Client: What is the target?

Consultant: It is ProX, a prolyl-tRNA editing protein from the Asgard group, possibly just one domain of it.

Client: Here is its sequence: MEPALAAWLEENGVEYKIHTHPAVFTAAEAKIHCSHIPGLHCKNLFLKEKDTENFYLVTIPADQRLDIKSLRSKLKSAHLTFANEEDLEKYLGLTKGAVSPLGLVNDKTNKVVIVLEEIVWEANKVTFHPNINTKTLELSKDSFHRFIKNTGNRLLVLDL

And the starting nanobody: QVQLQESGGGLVQAGDSLRLSCAASGRTSGIYIMGWFRQAPGKEREFVAASAEKTYYADSVKGRFTISRNNAKNTVYLQMNSLKPEDTAVYYCVASEALTLFALLLYLDEAYWGQGTQVTVSS

Modelled complex:
């Protein structure tokens, strides 16, 4: 875990349990290497409204597929696409590893809108990669809610 | 809700050619990238070629494989020339709403995948 993220979590009183495992790039690999880790496993999609500077970080349960057309309708946005490598580095600080809400500590202007599936927001425990796909943080509901609050980013909780 | 149907696999000799086809059906209007991955026994699935804003090829197939696309039929093709035993794999069609190869590779779980077609190249 990057020292800056660890310092931010400590400074904001966000408690977690950390797990180390082989690198994972897909849900299938996560089943092999991470299924023993308790809590709701999530996937995260960093989206951009085409031809704008509007960004959404969408978090859903790992076994669910995001219907991007349905999301576009609920957000009343133009066409949504996956954000490019430059945007990932700029807003999430991602140079290696995996997309997660934990990357939002790098969004200095709070530009990214956080979009959470209701199940993720209400889960008693959630797991995320801390910007590196060889580690997984296990957070309680209270810790995750504290994390989200302390980012200062706009939050939308949706039935996706 | 995109279904991909591959065809054209088979058993061939080294040096032979094959042409794979993959037709997409269902809600295809958001599909931007179509392409091919392959998986040899005991190995991880690896990128082969993609048709997006431009054509991308893995280094191992450049100059031998050609990807092409008929957007009116939602069909992508892989012309495989000068086949080698090392090309033996299950070939999977992929379709994605991603706009770049980078995004496709980052979000493989959000891509649509075919069932795969076996290509076997004997020496």
């Amino acid at each position: 875990m990057e020292p800056a993220l660890a310092a931010w979590l400590e400074e904001n009183g966000v408690e977690y349990k950390i797990h180390t495992h082989p690198a994972v790039f897909t849900a299938a690999e996560a089943k092999i290497h991470c299924s023993h880790i308790p809590g709701l496993h999530c996937k995260n999609l960093f989206l951009k409204e085409k031809d704008t500077e509007n960004f959404y970080l969408v978090t859903i349960p790992a076994d669910q597929r995001l219907d991007i057309k349905s999301l576009r309708s609920k957000l009343k946005s133009a066409h949504l696409t996956f954000a490019n490598e430059e945007d990932l580095e700029k807003y999430l600080g991602l140079t290696k590893g995996a997309v997660s809400p934990l990357g939002l500590v790098n969004d200095k202007t709070n530009k990214v809108v956080i979009v959470l599936e209701e199940i993720v927001w209400e889960a008693n425990k959630v797991t995320f990669h801390p910007n590196i796909n060889t580690k997984t943080l296990e957070l309680s509901k209270d810790s995750f809610h504290r994390f989200i609050k302390n980012t200062g980013n706009r939050l939308l909780v949706l039935d996706l | 809700q995109v279904q991909l149907q591959e065809s054209g696999g088979g058993l061939v000799q080294a040096g032979d050619s094959l042409r794979l086809s993959c037709a997409a059906s269902g809600r295809t209007s958001g599909i931007y990238i179509m392409g091919w991955f392959r998986q040899a026994p005991g190995k991880e699935r690896e990128f082969v070629a993609a048709s997006a804003e431009k054509t991308y090829y893995a280094d191992s197939v450049k100059g031998r494989f050609t990807i092409s696309r008929n957007n009116a039929k939602n069909t992508v093709y892989l012309q495989m020339n000068s086949l080698k035993p090392e090309d033996t794999a299950v070939y999977y069609c992929v379709a994605s709403e991603a706009l770049t190869l980078f995004a496709l590779l980052l979000y493989l779980d959000e891509a649509y995948w075919g069932q795969g077609t076996q290509v076997t190249v004997s020496s």

Where is the site?

Consultant: It spans the target's strand residues Lys43 to Phe46 and Leu80 to Phe82, with nearby loops and helices bearing Lys50, Arg65, Lys69 and Leu88. The binder engages mainly through CDR3. Numbering is sequential along each chain. Every structure and binding verdict here is computed, not measured.

Client: What do E97Y and L99G in CDR3 do?

Consultant: They are predicted to improve binding. Glu97 only grazed the target's Ile68, whereas Tyr97 packs against Ile68 and Phe82 and makes a backbone hydrogen bond to Thr81. Gly99 gives up leucine's packing on Thr81, which the binder's Tyr32 now contacts. Burying the ring may help, though neither edit is isolated. This mutant becomes the parent sequence.

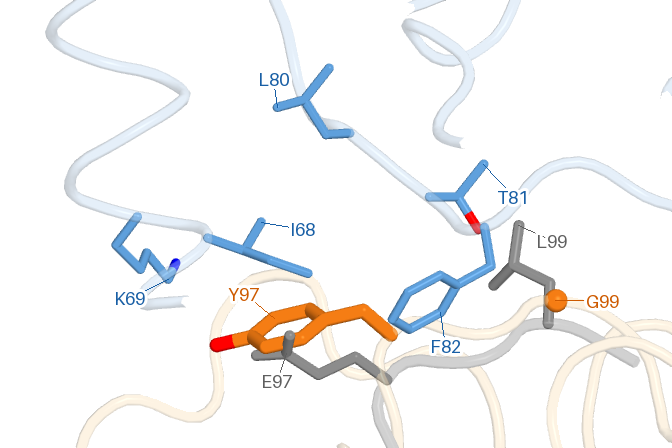
E97Y and L99G near Ile68, Thr81 and Phe82, with old side chains gray, new ones orange and target residues blue. Each close-up shows one of several predicted models, with close polar atoms joined by dashes; the discussion ignores those that don't recur across predictions.

Client: What about S29D in CDR1, with Y97E?

Consultant: That scores below the parent sequence. Asp29 replaces a backbone hydrogen bond to the target's Lys69 with a salt bridge, but Glu97 keeps only Ile68, losing Phe82 and Thr81. Those losses may outweigh the charge pairing.

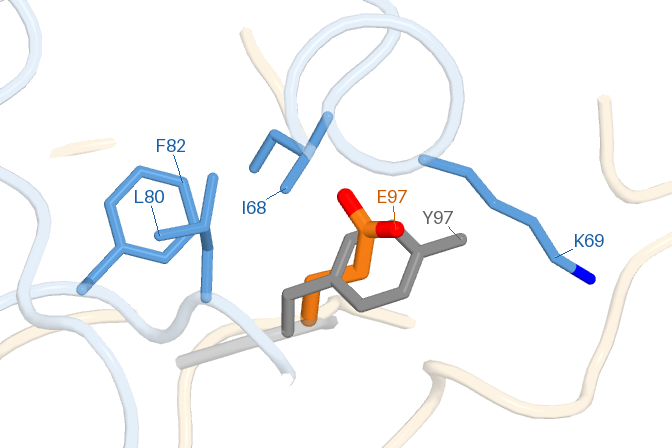
Y97E beside the target's Ile68, Lys69 and Phe82.

Client: And Y97T with Y107L?

Consultant: The modelled interface deteriorates sharply, leaving no reliable pose. The binder's Tyr107 packed against the target's Leu45 and Phe82 and hydrogen-bonded to the backbone of Asn44 and Phe46. Leucine's side chain cannot form such bonds, and Thr97 removes another ring.

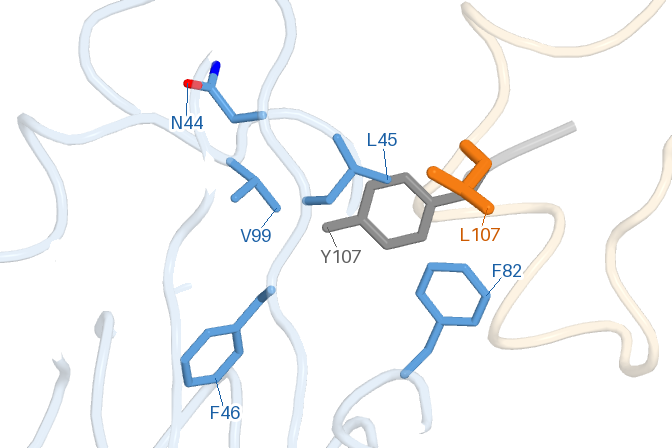
Y107L beside the target's Asn44, Leu45, Phe46 and Phe82.

Client: How do Y107I and Y112Q fare?

Consultant: They are predicted to be severely damaging, and the binder cannot be placed with confidence. Isoleucine lacks Tyr107's reach and hydroxyl, while Gln112 removes a CDR3 ring resting on the target's Arg65. Either could be responsible.

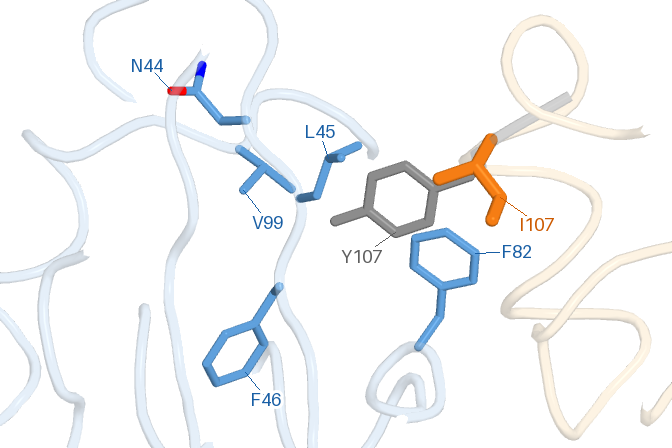
Y107I overlaid on the parent sequence's pose, near the target's Leu45 and Phe82.

Client: Suppose we take F102I and E110P in CDR3?

Consultant: That mutant scores far below the parent sequence, with no dependable pose. Phe102 lay against the target's Asn84, Glu85 and Leu88, which the smaller isoleucine may cover poorly. Glu110 paired with the target's Lys43 and hydrogen-bonded with Arg65 and Leu66. Proline lacks both the charge and a backbone NH.

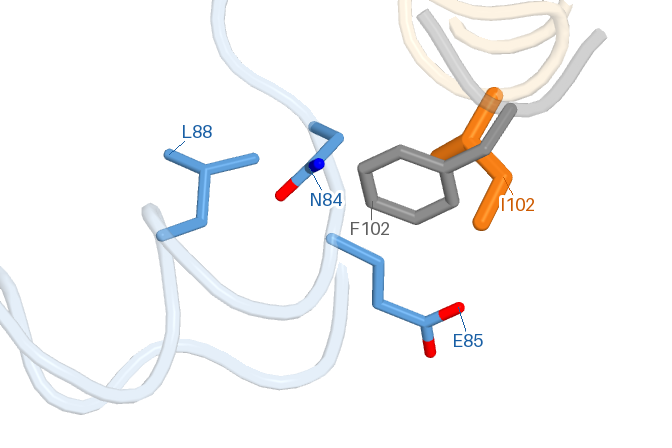
F102I overlaid on the parent sequence's pose, near the target's Asn84, Glu85 and Leu88.

Client: What happens with S29D, Y97D and T100D?

Consultant: Together they are predicted to impair binding. Asp29 moves from the target's Lys69 to His79, Asp97 retains Phe82 but loses Ile68 and Thr81, and Asp100 settles against Asn84. None forms a salt bridge, so these charges may shed water for little return.

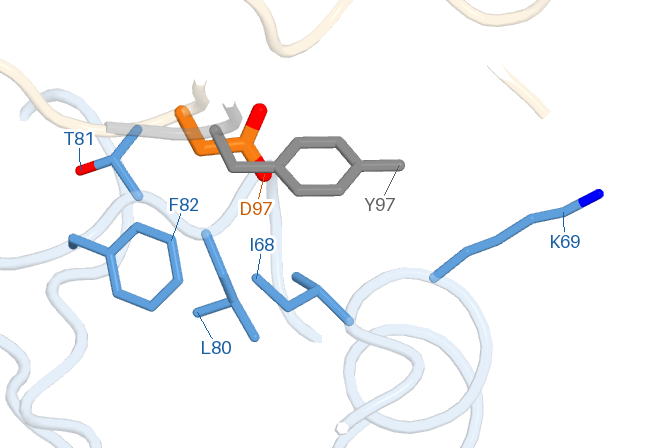
Y97D beside the target's Ile68, Thr81 and Phe82.

Client: And A98V, L106F and Y107F?

Consultant: This mutant is much less likely to bind, by the model, and its placement is uncertain. Ala98 sat against the target's Phe82, and Leu106 brushed Leu88 and Val99, so larger replacements may crowd CDR3. Phe107 keeps the ring without the hydroxyl, but that loss cannot be judged separately.

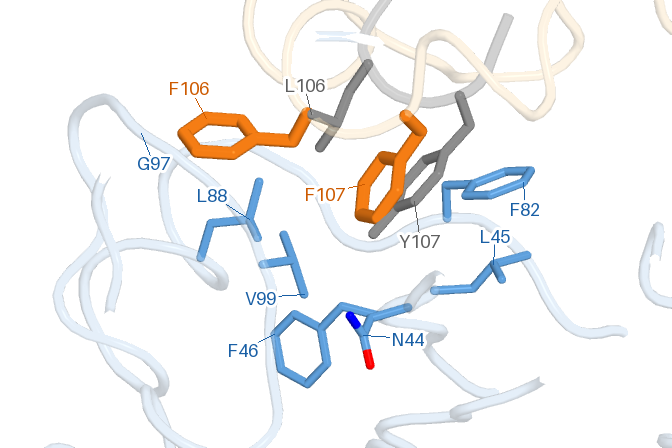
Y107F and L106F among the target's Asn44, Phe46, Phe82, Leu88 and Val99.

Client: What comes of S29A with Y107R?

Consultant: The pair is predicted to impair binding greatly, and no convincing pose emerges. Ser29 bonded to the target's Lys69 through its backbone, which alanine retains. The likelier cause is Arg107, bringing charge against the target's hydrophobic Leu45 and Phe82.

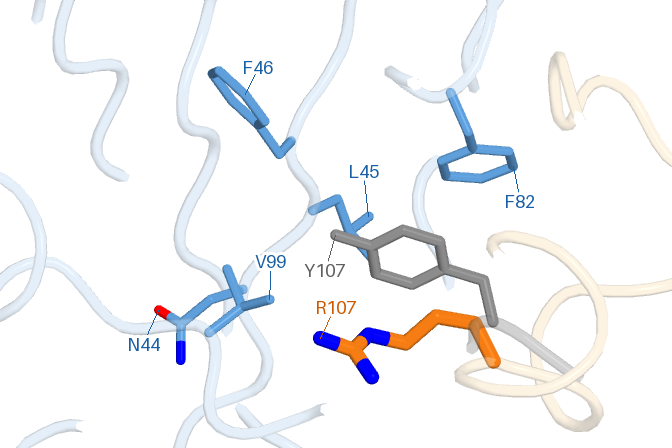
Y107R overlaid on the parent sequence's pose, near the target's Leu45 and Phe82.

Client: How about S29Q, G30Y and A98F?

Consultant: They score far lower, without a trustworthy pose. The binder's Ser29 and Gly30 lay by the target's Lys69, and Ala98 already touched Phe82. All the replacements are bulkier, and Tyr30 also sacrifices glycine's flexibility, so they may not fit.

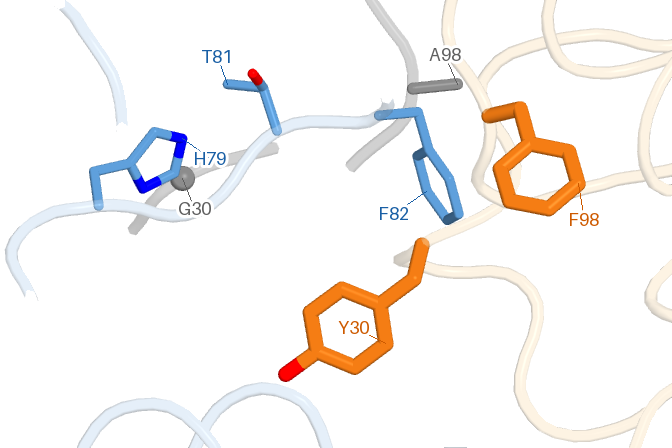
A98F and G30Y near the target's His79, Thr81 and Phe82.

Client: And S96Y with Y107M?

Consultant: Again the modelled interface deteriorates badly, and the pose is unresolved. Methionine is hydrophobic but cannot reproduce Tyr107's hydrogen bonds to the target's strand. Tyr96 adds bulk at the base of CDR3, where serine just skimmed the target's Phe82.

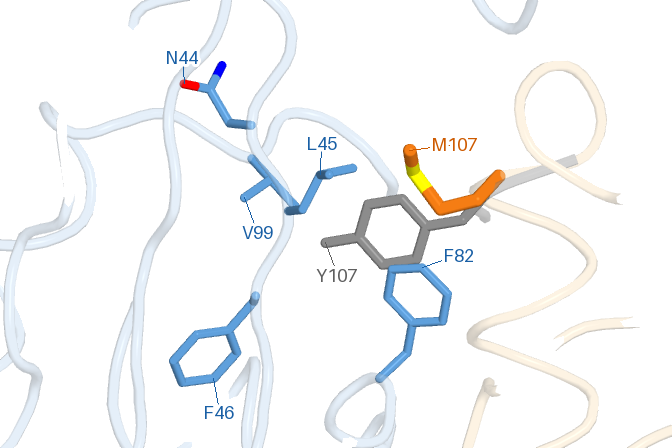
Y107M overlaid on the parent sequence's pose, near the target's Asn44, Phe46 and Phe82.

Client: What do R27S, S29D and E110Q do?

Consultant: They are predicted to be advantageous. Asp29 leaves the target's Lys69 to form a salt bridge with Arg72 and pack on His79. Ser27, like arginine, only brushes Lys69, but removes positive charge near that basic helix. Gln110 loses the salt bridge to the target's Lys43 yet keeps its hydrogen bonds with Arg65 and Leu66. No edit earns sole credit, and all enter the parent sequence.

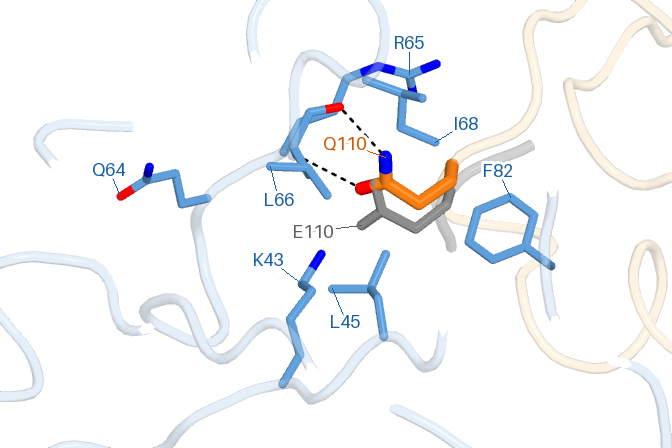
E110Q among the target's Lys43, Leu45, Arg65, Leu66 and Phe82.

Client: What about D29N and Y112R?

Consultant: That mutant scores far below the new parent sequence. Asn29 exchanges the salt bridge with the target's Arg72 for a hydrogen bond to His79. Arg112 still packs on the target's Arg65, but now sets like charges together. Both changes plausibly worsen the electrostatics.

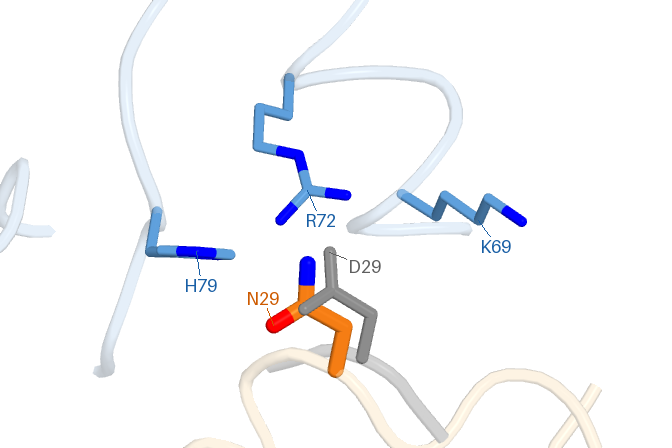
D29N beside the target's Lys69, Arg72 and His79.

Client: And S96P with Y97A?

Consultant: These are predicted to be highly damaging, with no credible pose. Alanine cannot match Tyr97's coverage of the target's Ile68 and Phe82, and Pro96 may distort the base of CDR3.

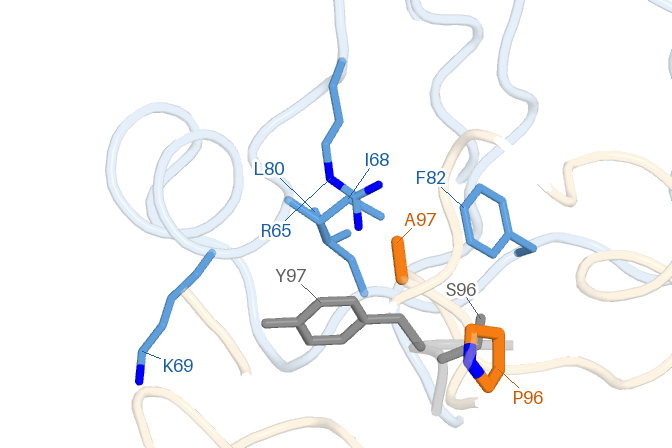
Y97A and S96P overlaid on the parent sequence's pose, near the target's Ile68 and Phe82.

Client: How do F102V and D109R turn out?

Consultant: By the model, binding becomes far less likely, and the pose is uncertain. Valine offers less surface than Phe102 to the target's Glu85 and Leu88. Asp109 in CDR3 formed a salt bridge with the target's Lys43, which arginine would probably repel.

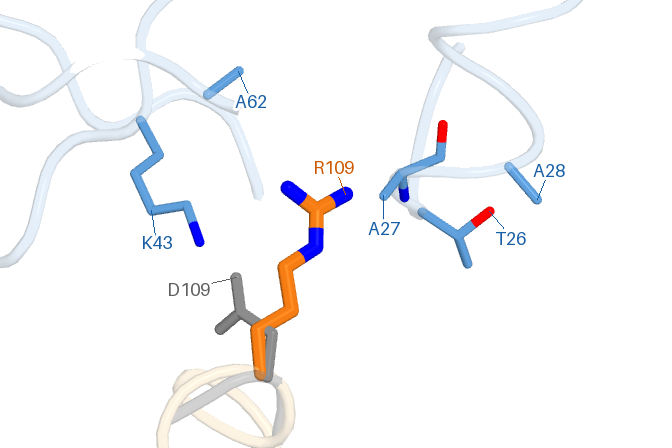
D109R overlaid on the parent sequence's pose, near the target's Ala27 and Lys43.

Client: And A103T with D109N?

Consultant: The modelled interface deteriorates steeply. Thr103 packs on the target's Phe82, which alanine hardly reached, while the binder's Phe102 loses Asn84. Asn109 still touches the target's Lys43, but without a salt bridge. That suggests the charge matters, though threonine's bulk may contribute.

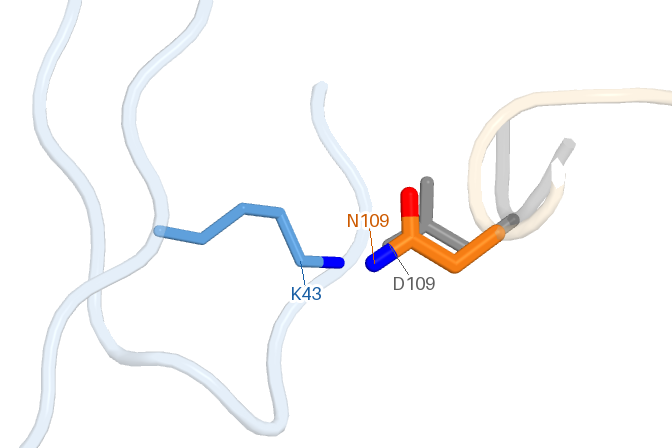
D109N beside the target's Lys43.

Client: What about Y97E and G99D?

Consultant: They are predicted to improve binding. Gly99 scarcely met the target's Thr81, whereas Asp99 packs against it, bonds to it through the backbone and forms a salt bridge with Lys50. Glu97 loses Phe82 but keeps Ile68 and, this time, Thr81. The binder's Ala103 now packs on Phe82, and Tyr112 hydrogen-bonds to Arg65, although Asp109 and Ala111 lose backbone bonds to it. Since Y97E earlier accompanied a decline, Asp99 may drive the gain, but the backgrounds differ. Both edits are kept.

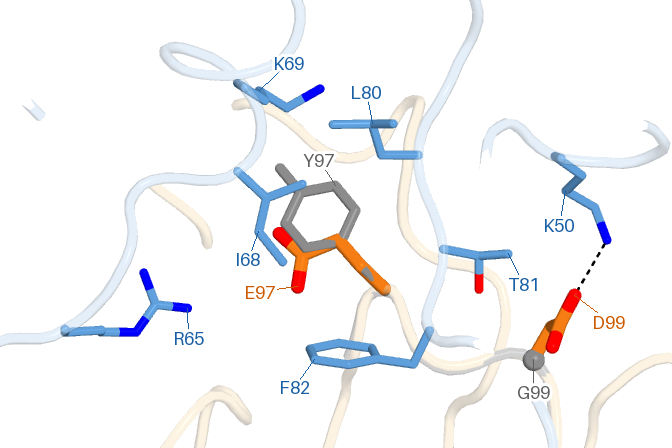
Y97E and G99D near the target's Lys50, Ile68, Thr81 and Phe82.

Client: Which design is best overall?

Consultant: That mutant, which scores far above the start and has a confidently predicted interface. Its net edits are R27S, S29D, L99D and E110Q, with Glu97 restored and Asp29 now pairing with the target's Lys69.

Its sequence is: QVQLQESGGGLVQAGDSLRLSCAASGSTDGIYIMGWFRQAPGKEREFVAASAEKTYYADSVKGRFTISRNNAKNTVYLQMNSLKPEDTAVYYCVASEADTLFALLLYLDQAYWGQGTQVTVSS

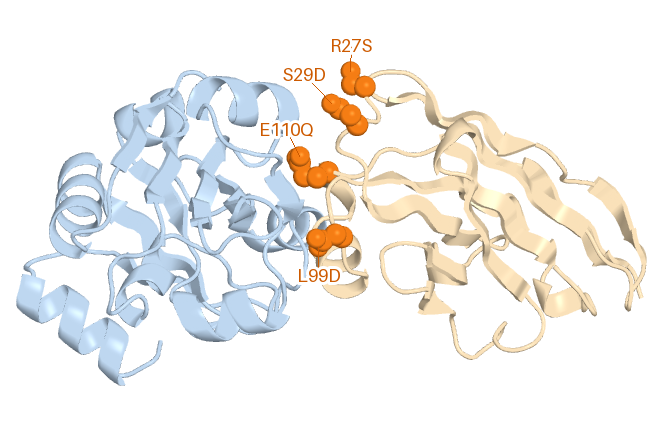
The final complex, with the target pale blue, the binder pale orange and side chains differing from the start as orange spheres.

Client: So what does this target want?

Consultant: The predictions favor a hydrophobic center edged by well-placed acids. Keep the binder's Tyr107 against the target's Leu45, Phe82 and strand backbone, Phe102 against Glu85 and Leu88, and Tyr112 against Arg65. Every mutant replacing one of these scores far lower, though always with other edits.

They also favor aspartate at binder positions 29, 99 and 109, facing the target's Lys69 or Arg72, Lys50 and Lys43 respectively. Position 110 accepts glutamate or glutamine, and 97 tyrosine or, alongside Asp99, glutamate. The predictions argue against acids without partners, arginine facing basic residues, proline at 96 or 110, and extra bulk at 96, 98 or 103.